# Fitting a minibinder to a helical face and a strand edge

How can one small protein cover greasy side chains, satisfy an exposed backbone and accommodate acidic groups all at once? Our target, a putative pterin-4-alpha-carbinolamine dehydratase from Gammaproteobacteria, poses this problem at a site where a largely nonpolar helical face adjoins a β-strand.

Target sequence: MTLKQEHCEACRADAPAASQAEIGAWRDEIPDWKLIEEEGVQKLERQFSFPDFVAAMAFTGKVAALAEAEGHHPALLTEWGKVTVTWWSHKLRGLHRNDFICAARTDALAND

Starting binder, 83 residues: GTSEKFDKLIDKALDVVEEVNEKYDLDSARIEIWYDEDDDGWSIHIRMSNDETGRDYGVFFIDADNDDEDDASFFNLPLEPLN

The predicted pose of the binder on its target:
């Protein structure tokens, strides 16, 4: 089962940290996403390109709909011709498998 | 559903961007969108600017829970010409 075929599950604040092997394997399915750190919080971030602002906003809407359906929400920055999507888990102040699932599903939305 | 509220919010944001661009010739838009878990809703901030002149149109806050009003909106209207 690949990440893009999965759905987010409830994430408790006491969820165990993912191993480095797990993170490495999950990142292989989403190679275009950068692992970043902001104020000590690890996040997954990718920028998507579009022909104009309207196309960028349409994609923003698709990602928001995914977030609502999965009950897990990203930060979105929409600019002319590009959308930056950032996934992380607030409860963990870091990364959970849900973030990788949503990143992979975000990639799938971009290919539609 | 909640996706319907977000669609309305996106439509409002697009209308604001278009209107501000036409009125003030501001060609650079940044729209920051996040979900506020305490309010259980989306928040949108819009900033428009013209990178060549340095003029700004301020932050416009749109609250998805109040889709009939913009009472939490903030503006930073374009500054006067440099001289």
């Amino acid at each position: 089962m690949t990440l893009k075929q999965e759905h987010c599950e409830a994430c408790r604040a006491d969820a165990p940290a993912a191993s480095q092997a797990e993170i490495g394997a999950w990142r292989d399915e989403i190679p275009d996403w950068k692992l970043i750190e902001e104020e000590g919080v690890q996040k997954l971030e990718r920028q998507f390109s579009f022909p104009d602002f309207v196309a960028a906003m349409a994609f923003t809407g698709k990602v928001a709909a995914l977030a609502e359906a999965e009950g897990h929400h990203p930060a979105l920055l929409t600019e002319w011709g590009k959308v930056t999507v950032t996934w992380w888990s607030h409860k963990l102040r870091g990364l959970h498998r849900n973030d990788f699932i949503c990143a992979a599903r975000t990639d799938a939305l971009a290919n539609d | 559903g909640t996706s319907e509220k977000f669609d309305k919010l996106i439509d409002k944001a697009l209308d604001v961007v278009e209107e501000v661009n036409e009125k003030y010739d501001l060609d650079s838009a940044r729209i920051e969108i996040w979900y506020d878990e305490d309010d259980d809703g989306w928040s949108i901030h819009i900033r428009m600017s013209n990178d060549e002149t340095g003029r700004d149109y301020g932050v416009f806050f749109i609250d998805a829970d109040n889709d009939d009003e913009d009472d939490a909106s903030f503006f930073n209207l374009p500054l006067e010409p440099l001289n």

The binder sets its first helix against target F53, M57 and A64, pairs its first strand with target L76 and T78, and reaches target E68 and H73 from its second strand. Every structure and every effect on binding here is computed, not measured. Substitutions are always in the binder, and each trial modifies the best design so far and is compared with it.

## Trial 1: E37->N

Binder E37 sits in a loop and only grazes target H90. Replacing it with asparagine is predicted to diminish binding. N37 makes the same marginal contact, so the contacts do not explain the loss.

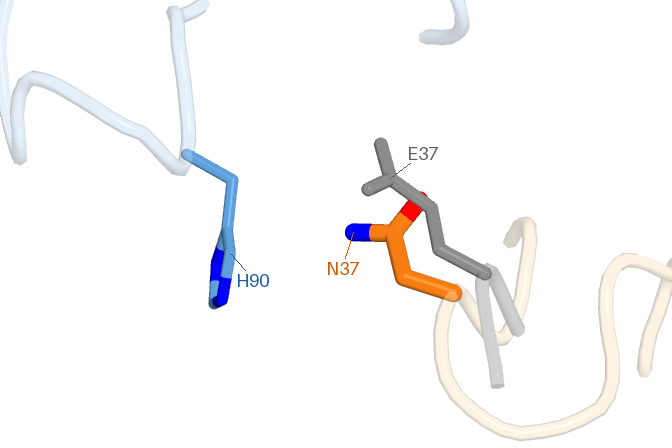
E37->N beside target H90, with the old side chain gray, the new one orange and the target's residues blue. Dashes in these pictures mark polar contacts in a single prediction; the text counts only contacts that most of the models share.

## Trial 2: E32->R and Y35->F

Both positions lie on the first strand, where E32 brushes target L76 and L77 and Y35 rests on target H73. The pair comes out behind in the prediction. The contacts are unchanged, and this trial cannot separate the charge reversal from the loss of a hydroxyl.

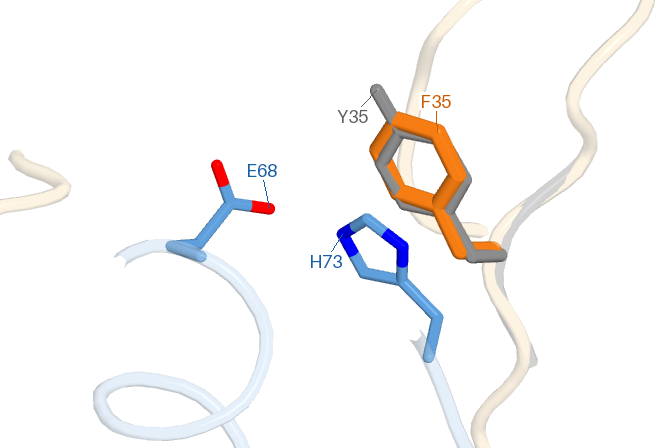
Y35->F with target E68 and H73.

## Trial 3: R30->L and W42->F

R30, on the first strand, lies against target L77 and forms a salt bridge with E79. W42, on the second, covers target A64, A67, E68 and H73 and hydrogen-bonds to E68. The change is predicted to be severely damaging, leaving no reliable binding arrangement. Neither new side chain can make its predecessor's polar interaction, so either could be responsible.

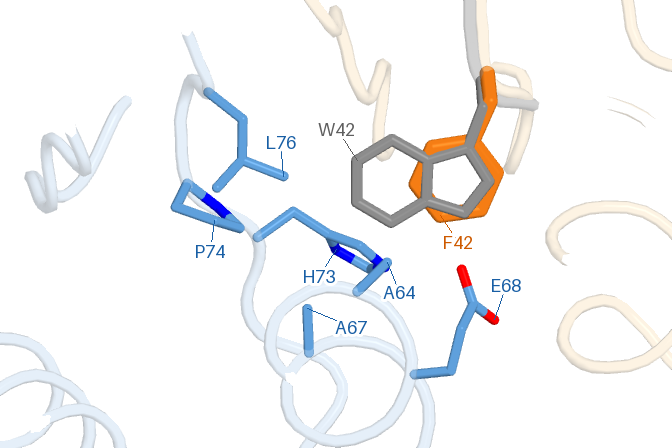
W42->F, overlaid on the earlier design's pose, with target A64, A67, E68 and H73.

## Trial 4: F6->Y and V17->L

In the first helix, F6 contacts target A64 and V17 contacts target F53. This variant falls far behind in the prediction and cannot be placed confidently on the target. Both side chains grow, so crowding is possible, as is an unsatisfied tyrosine hydroxyl.

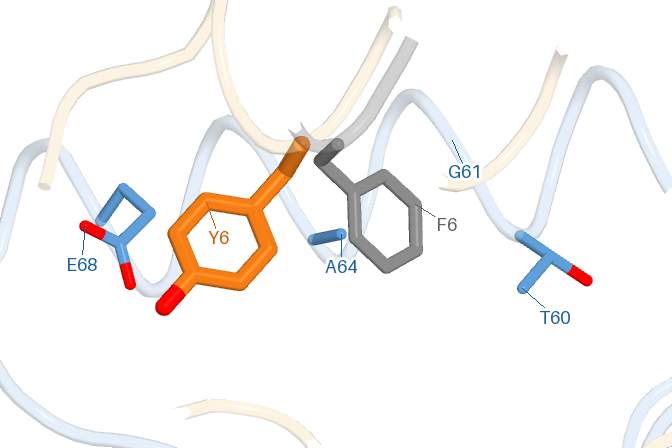
F6->Y with target T60, G61, A64 and E68.

## Trial 5: Y35->T

The ring of Y35 lies against target H73. Threonine here is predicted to diminish binding sharply, and no dependable complex emerges. A short, branched side chain probably cannot replace the broad surface that a ring offers the histidine.

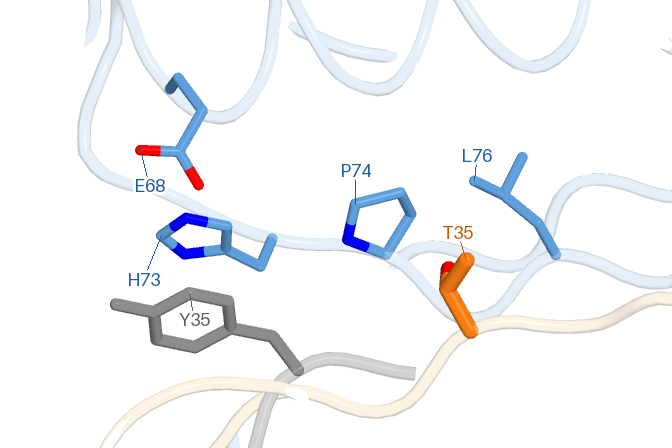
Y35->T, overlaid on the earlier design's pose, with target E68, H73, P74 and L76.

## Trial 6: I31->Q and Y35->H

I31 hydrogen-bonds through its backbone to target T78 while its side chain meets F53 and M57; Y35 contacts target H73. Together the substitutions are predicted to be highly damaging, and the binder's placement becomes uncertain. Burying a polar amide among nonpolar groups may be costly, but the smaller, more polar ring at 35 could also contribute.

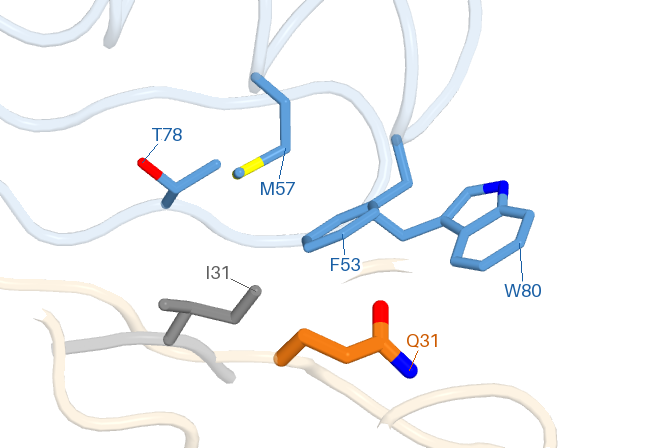
I31->Q with target F53, M57, T78 and W80.

## Trial 7: Y35->F

This substitution removes only the hydroxyl from the ring touching target H73. It is predicted to be tolerated, though without a gain that would displace the starting design. F35 keeps the contact, suggesting that the ring matters more than the hydroxyl. The loss in trial 2 therefore points to E32->R, at least in that combination.

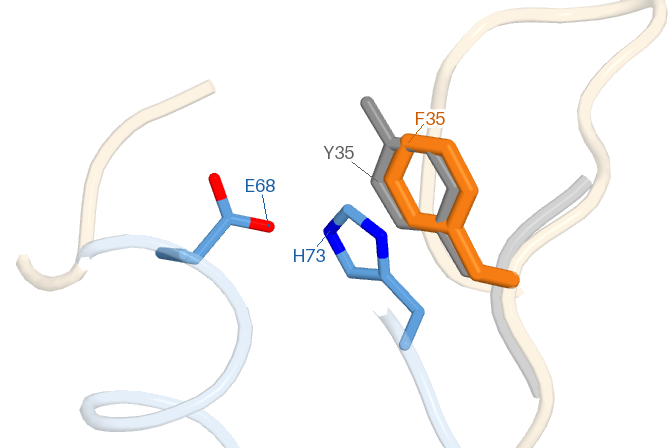
Y35->F with target E68 and H73.

## Trial 8: F6->L and W42->F

F6 in the helix and W42 in the sheet both touch target A64, and W42 also hydrogen-bonds to E68. The variant comes out far behind in the prediction, with no trustworthy binding geometry. Shrinking both residues may leave this patch poorly covered, although their separate effects are unresolved.

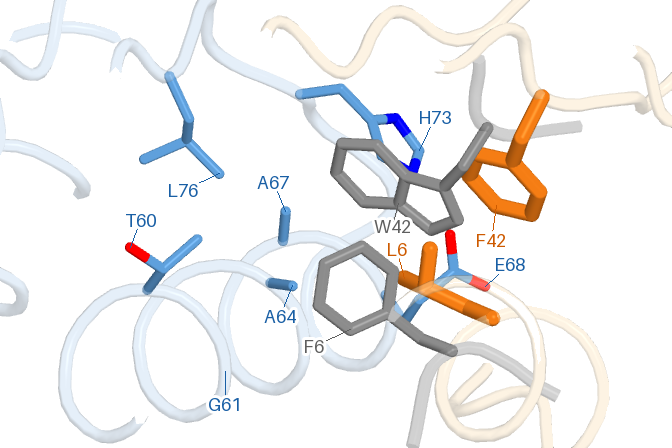
W42->F and F6->L with target G61, A64, A67, E68 and H73.

## Trial 9: I31->V

I31 bridges target F53 and M57 from the paired strand. Valine comes out about level in the prediction and is not carried forward. It retains both contacts and the backbone bond to target T78, probably because it is likewise nonpolar and β-branched, a shape that suits strands.

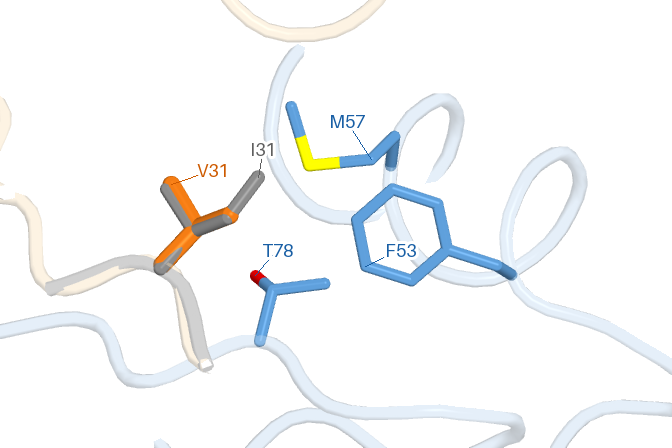
I31->V with target F53, M57 and T78.

## Trial 10: R30->I and I31->A

These strand neighbors face different partners: R30 meets target L77 and E79, and I31 meets F53 and M57. Changing both is predicted to diminish binding greatly, and the complex is no longer well defined. Isoleucine cannot form the salt bridge and alanine may leave a cavity; either could account for the result.

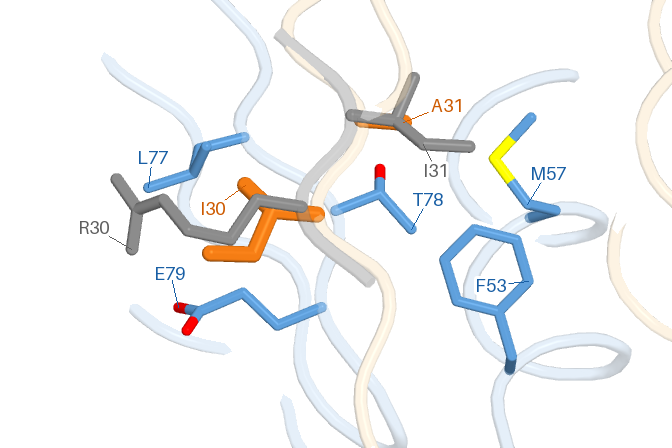
I31->A and R30->I with target F53, M57, L77, T78 and E79.

## Trial 11: R30->Q and I33->K

R30 pairs its charge with target E79, while I33 contacts target L76 and hydrogen-bonds to its backbone. The combination is predicted to be very damaging, with no convincing placement. Glutamine gives up the charge pairing, and lysine may bring a charge into nonpolar surroundings. Neither is tested alone.

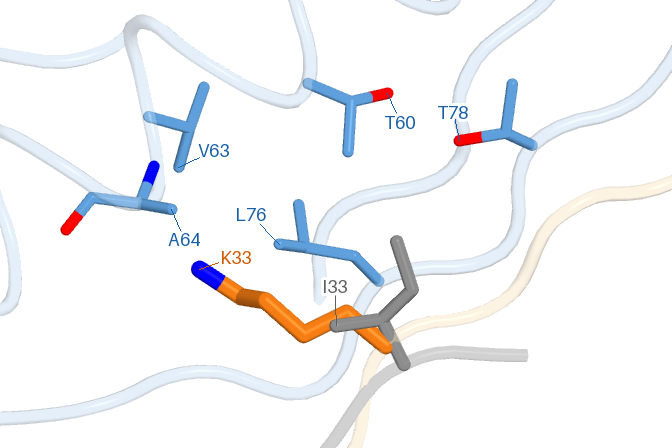
I33->K, overlaid on the earlier design's pose, with target T60, V63, A64, L76 and T78.

## Trial 12: W42->F

W42 spans target A64, A67, E68 and H73. Phenylalanine on its own lands far behind in the prediction, without a reliable complex. It lacks both the breadth of the indole and the NH that can donate a hydrogen bond to E68, which likely explains the loss. This substitution could suffice to explain trials 3 and 8, so those say little about R30->L or F6->L.

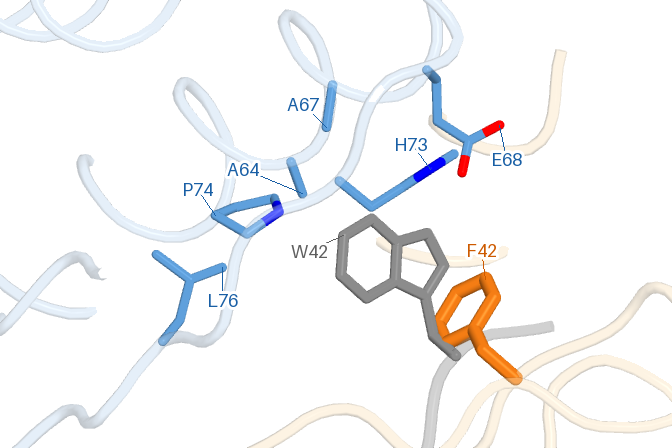
W42->F, overlaid on the earlier design's pose, with target A64, A67, E68 and H73.

## Trial 13: E18->F and A29->V

E18, in the first helix, has no consistent contact with the target; A29, on the first strand, touches target F53. The pair is predicted to boost binding and becomes the best design so far.

F18 now lies against target F53 and V54, and V29 reaches W80 as well as F53. Binder V17 also gains target W80, and W42 gains P74. Fuller burial of the nonpolar patch around F53 is the likely benefit, though the credit cannot be divided between the substitutions.

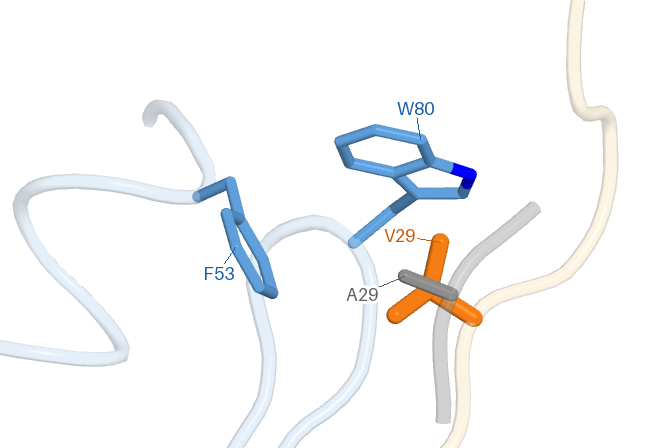
A29->V with target F53 and W80.

## Trial 14: I33->T and Y35->F

Along the first strand, I33 contacts target L76 and Y35 contacts H73. The changes are predicted to be tolerated, with no advantage, and are not kept. Both contacts and the backbone bond to L76 persist, although W42 loses target P74. Threonine's β-branched shape may let it stand in for isoleucine.

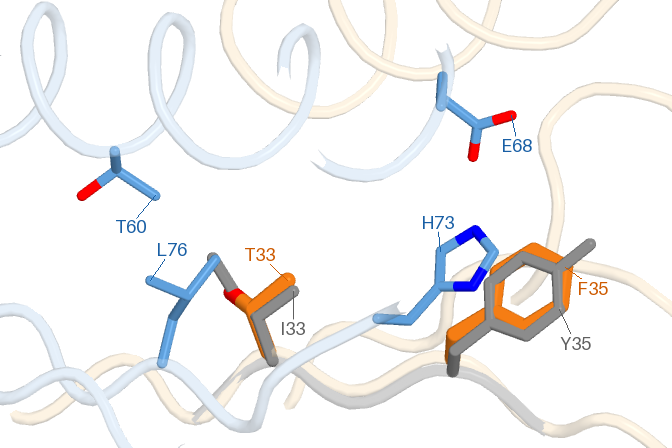
I33->T and Y35->F with target T60, E68, H73 and L76.

## Trial 15: I10->L

I10, in the first helix, rests on target M57. Its isomer leucine is predicted to be advantageous and joins F18 and V29 in the best design so far. L10 only skims target M57 and G61, while binder T2 gains a contact with target A64. The local contacts do not explain the gain; leucine's greater preference for helices, or a small shift of the helix, might.

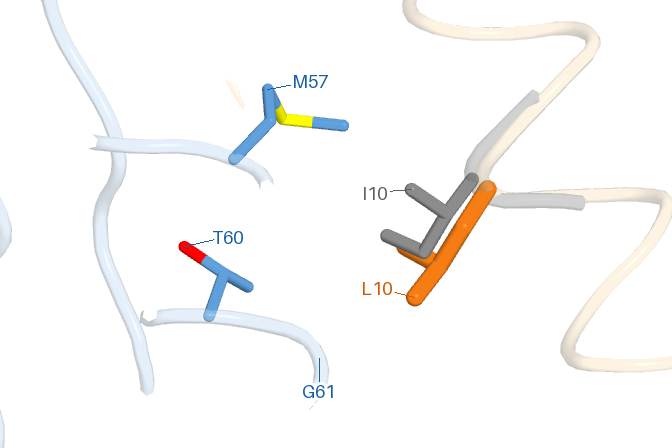
I10->L with target M57, T60 and G61.

## Trial 16: I31->V and I33->T

I31 and I33 hold the target strand through backbone bonds to T78 and L76, with I31 also touching F53 and M57. The prediction is essentially unchanged, and the isoleucines stay. V31 loses target M57 and binder T2 loses A64, but the backbone bonds survive, suggesting that this pairing accepts slightly smaller branched residues.

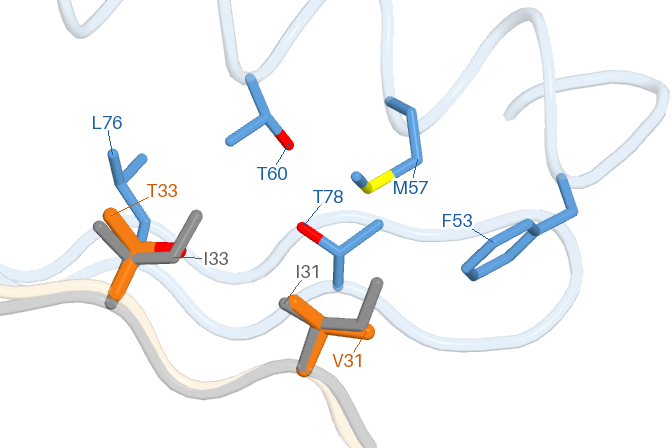
I31->V and I33->T with target F53, M57, L76 and T78.

## Trial 17: Y35->W and W42->M

Y35 and W42 both touch target H73, and W42 supplies the hydrogen bond to E68. This pair is predicted to be strongly damaging. W35 takes over the bond to E68 and contacts target A64, H73, P74 and L76, but M42 makes no lasting contact and T2 loses A64. Apparently a tryptophan reaching from another strand cannot replace the original two-ring arrangement.

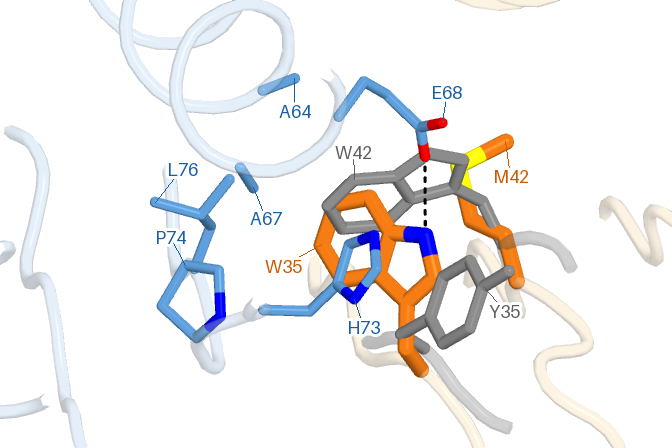
Y35->W and W42->M with target A64, A67, E68, H73, P74 and L76.

## Trial 18: A13->V and L26->Q

Helical A13 lightly touches target M57, and loop residue L26 grazes target W80. The variant comes out behind in the prediction.

V13 sits more firmly on M57, and Q26 remains marginal. Binder L10, V29 and I31 gain target T60, E79 and T78, respectively, while T2 loses A64, I31 loses M57 and R30 loses its packing against E79. The extra bulk may shift the interface unfavorably, but the glutamine's role is unresolved.

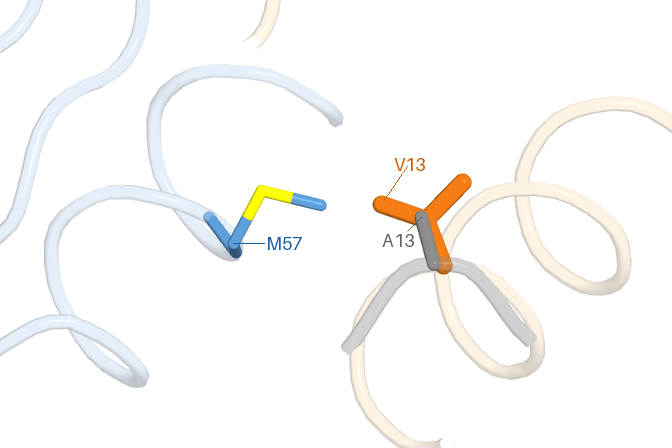
A13->V with target M57.

## Trial 19: V29->R

V29 nestles against target F53 and W80. Arginine is predicted to diminish binding drastically, leaving the binder without a well-defined position. A long, charged side chain probably fits poorly in an aromatic niche that accommodates alanine or valine.

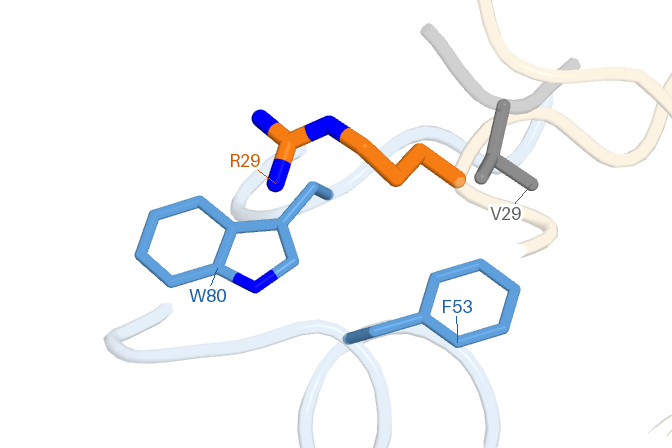
V29->R with target F53 and W80.

## What this target wants

The best design overall comes from trial 15 and carries I10->L, E18->F and A29->V. It comes out far ahead of the start in the prediction, with a confidently modelled interface.

Final sequence: GTSEKFDKLLDKALDVVFEVNEKYDLDSVRIEIWYDEDDDGWSIHIRMSNDETGRDYGVFFIDADNDDEDDASFFNLPLEPLN

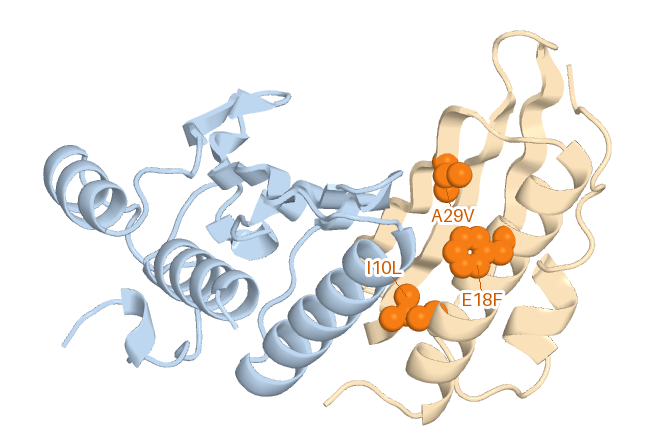
The final complex, with the target pale blue, the binder pale orange and side chains that differ from the start as orange spheres.

The predictions favor nonpolar cover around target F53, V54, M57 and W80, supplied by binder L14, V17, F18, I31 and a compact residue such as valine at 29. Leucine is preferred to isoleucine at binder position 10.

Along the target strand, they favor keeping the backbone bonds to L76 and T78, with β-branched binder residues: isoleucine or valine at 31, isoleucine or threonine at 33. Keeping binder R30 opposite target E79 is prudent, although its contribution is never isolated. Around target A64, E68 and H73, they favor tryptophan at binder position 42 and tyrosine or phenylalanine at 35.

The clearest things to avoid are a smaller ring at 42, a short polar residue at 35 and arginine at 29. Polar or charged replacements at 31 and a charge at 33 are also suspect, but that evidence comes only from paired substitutions.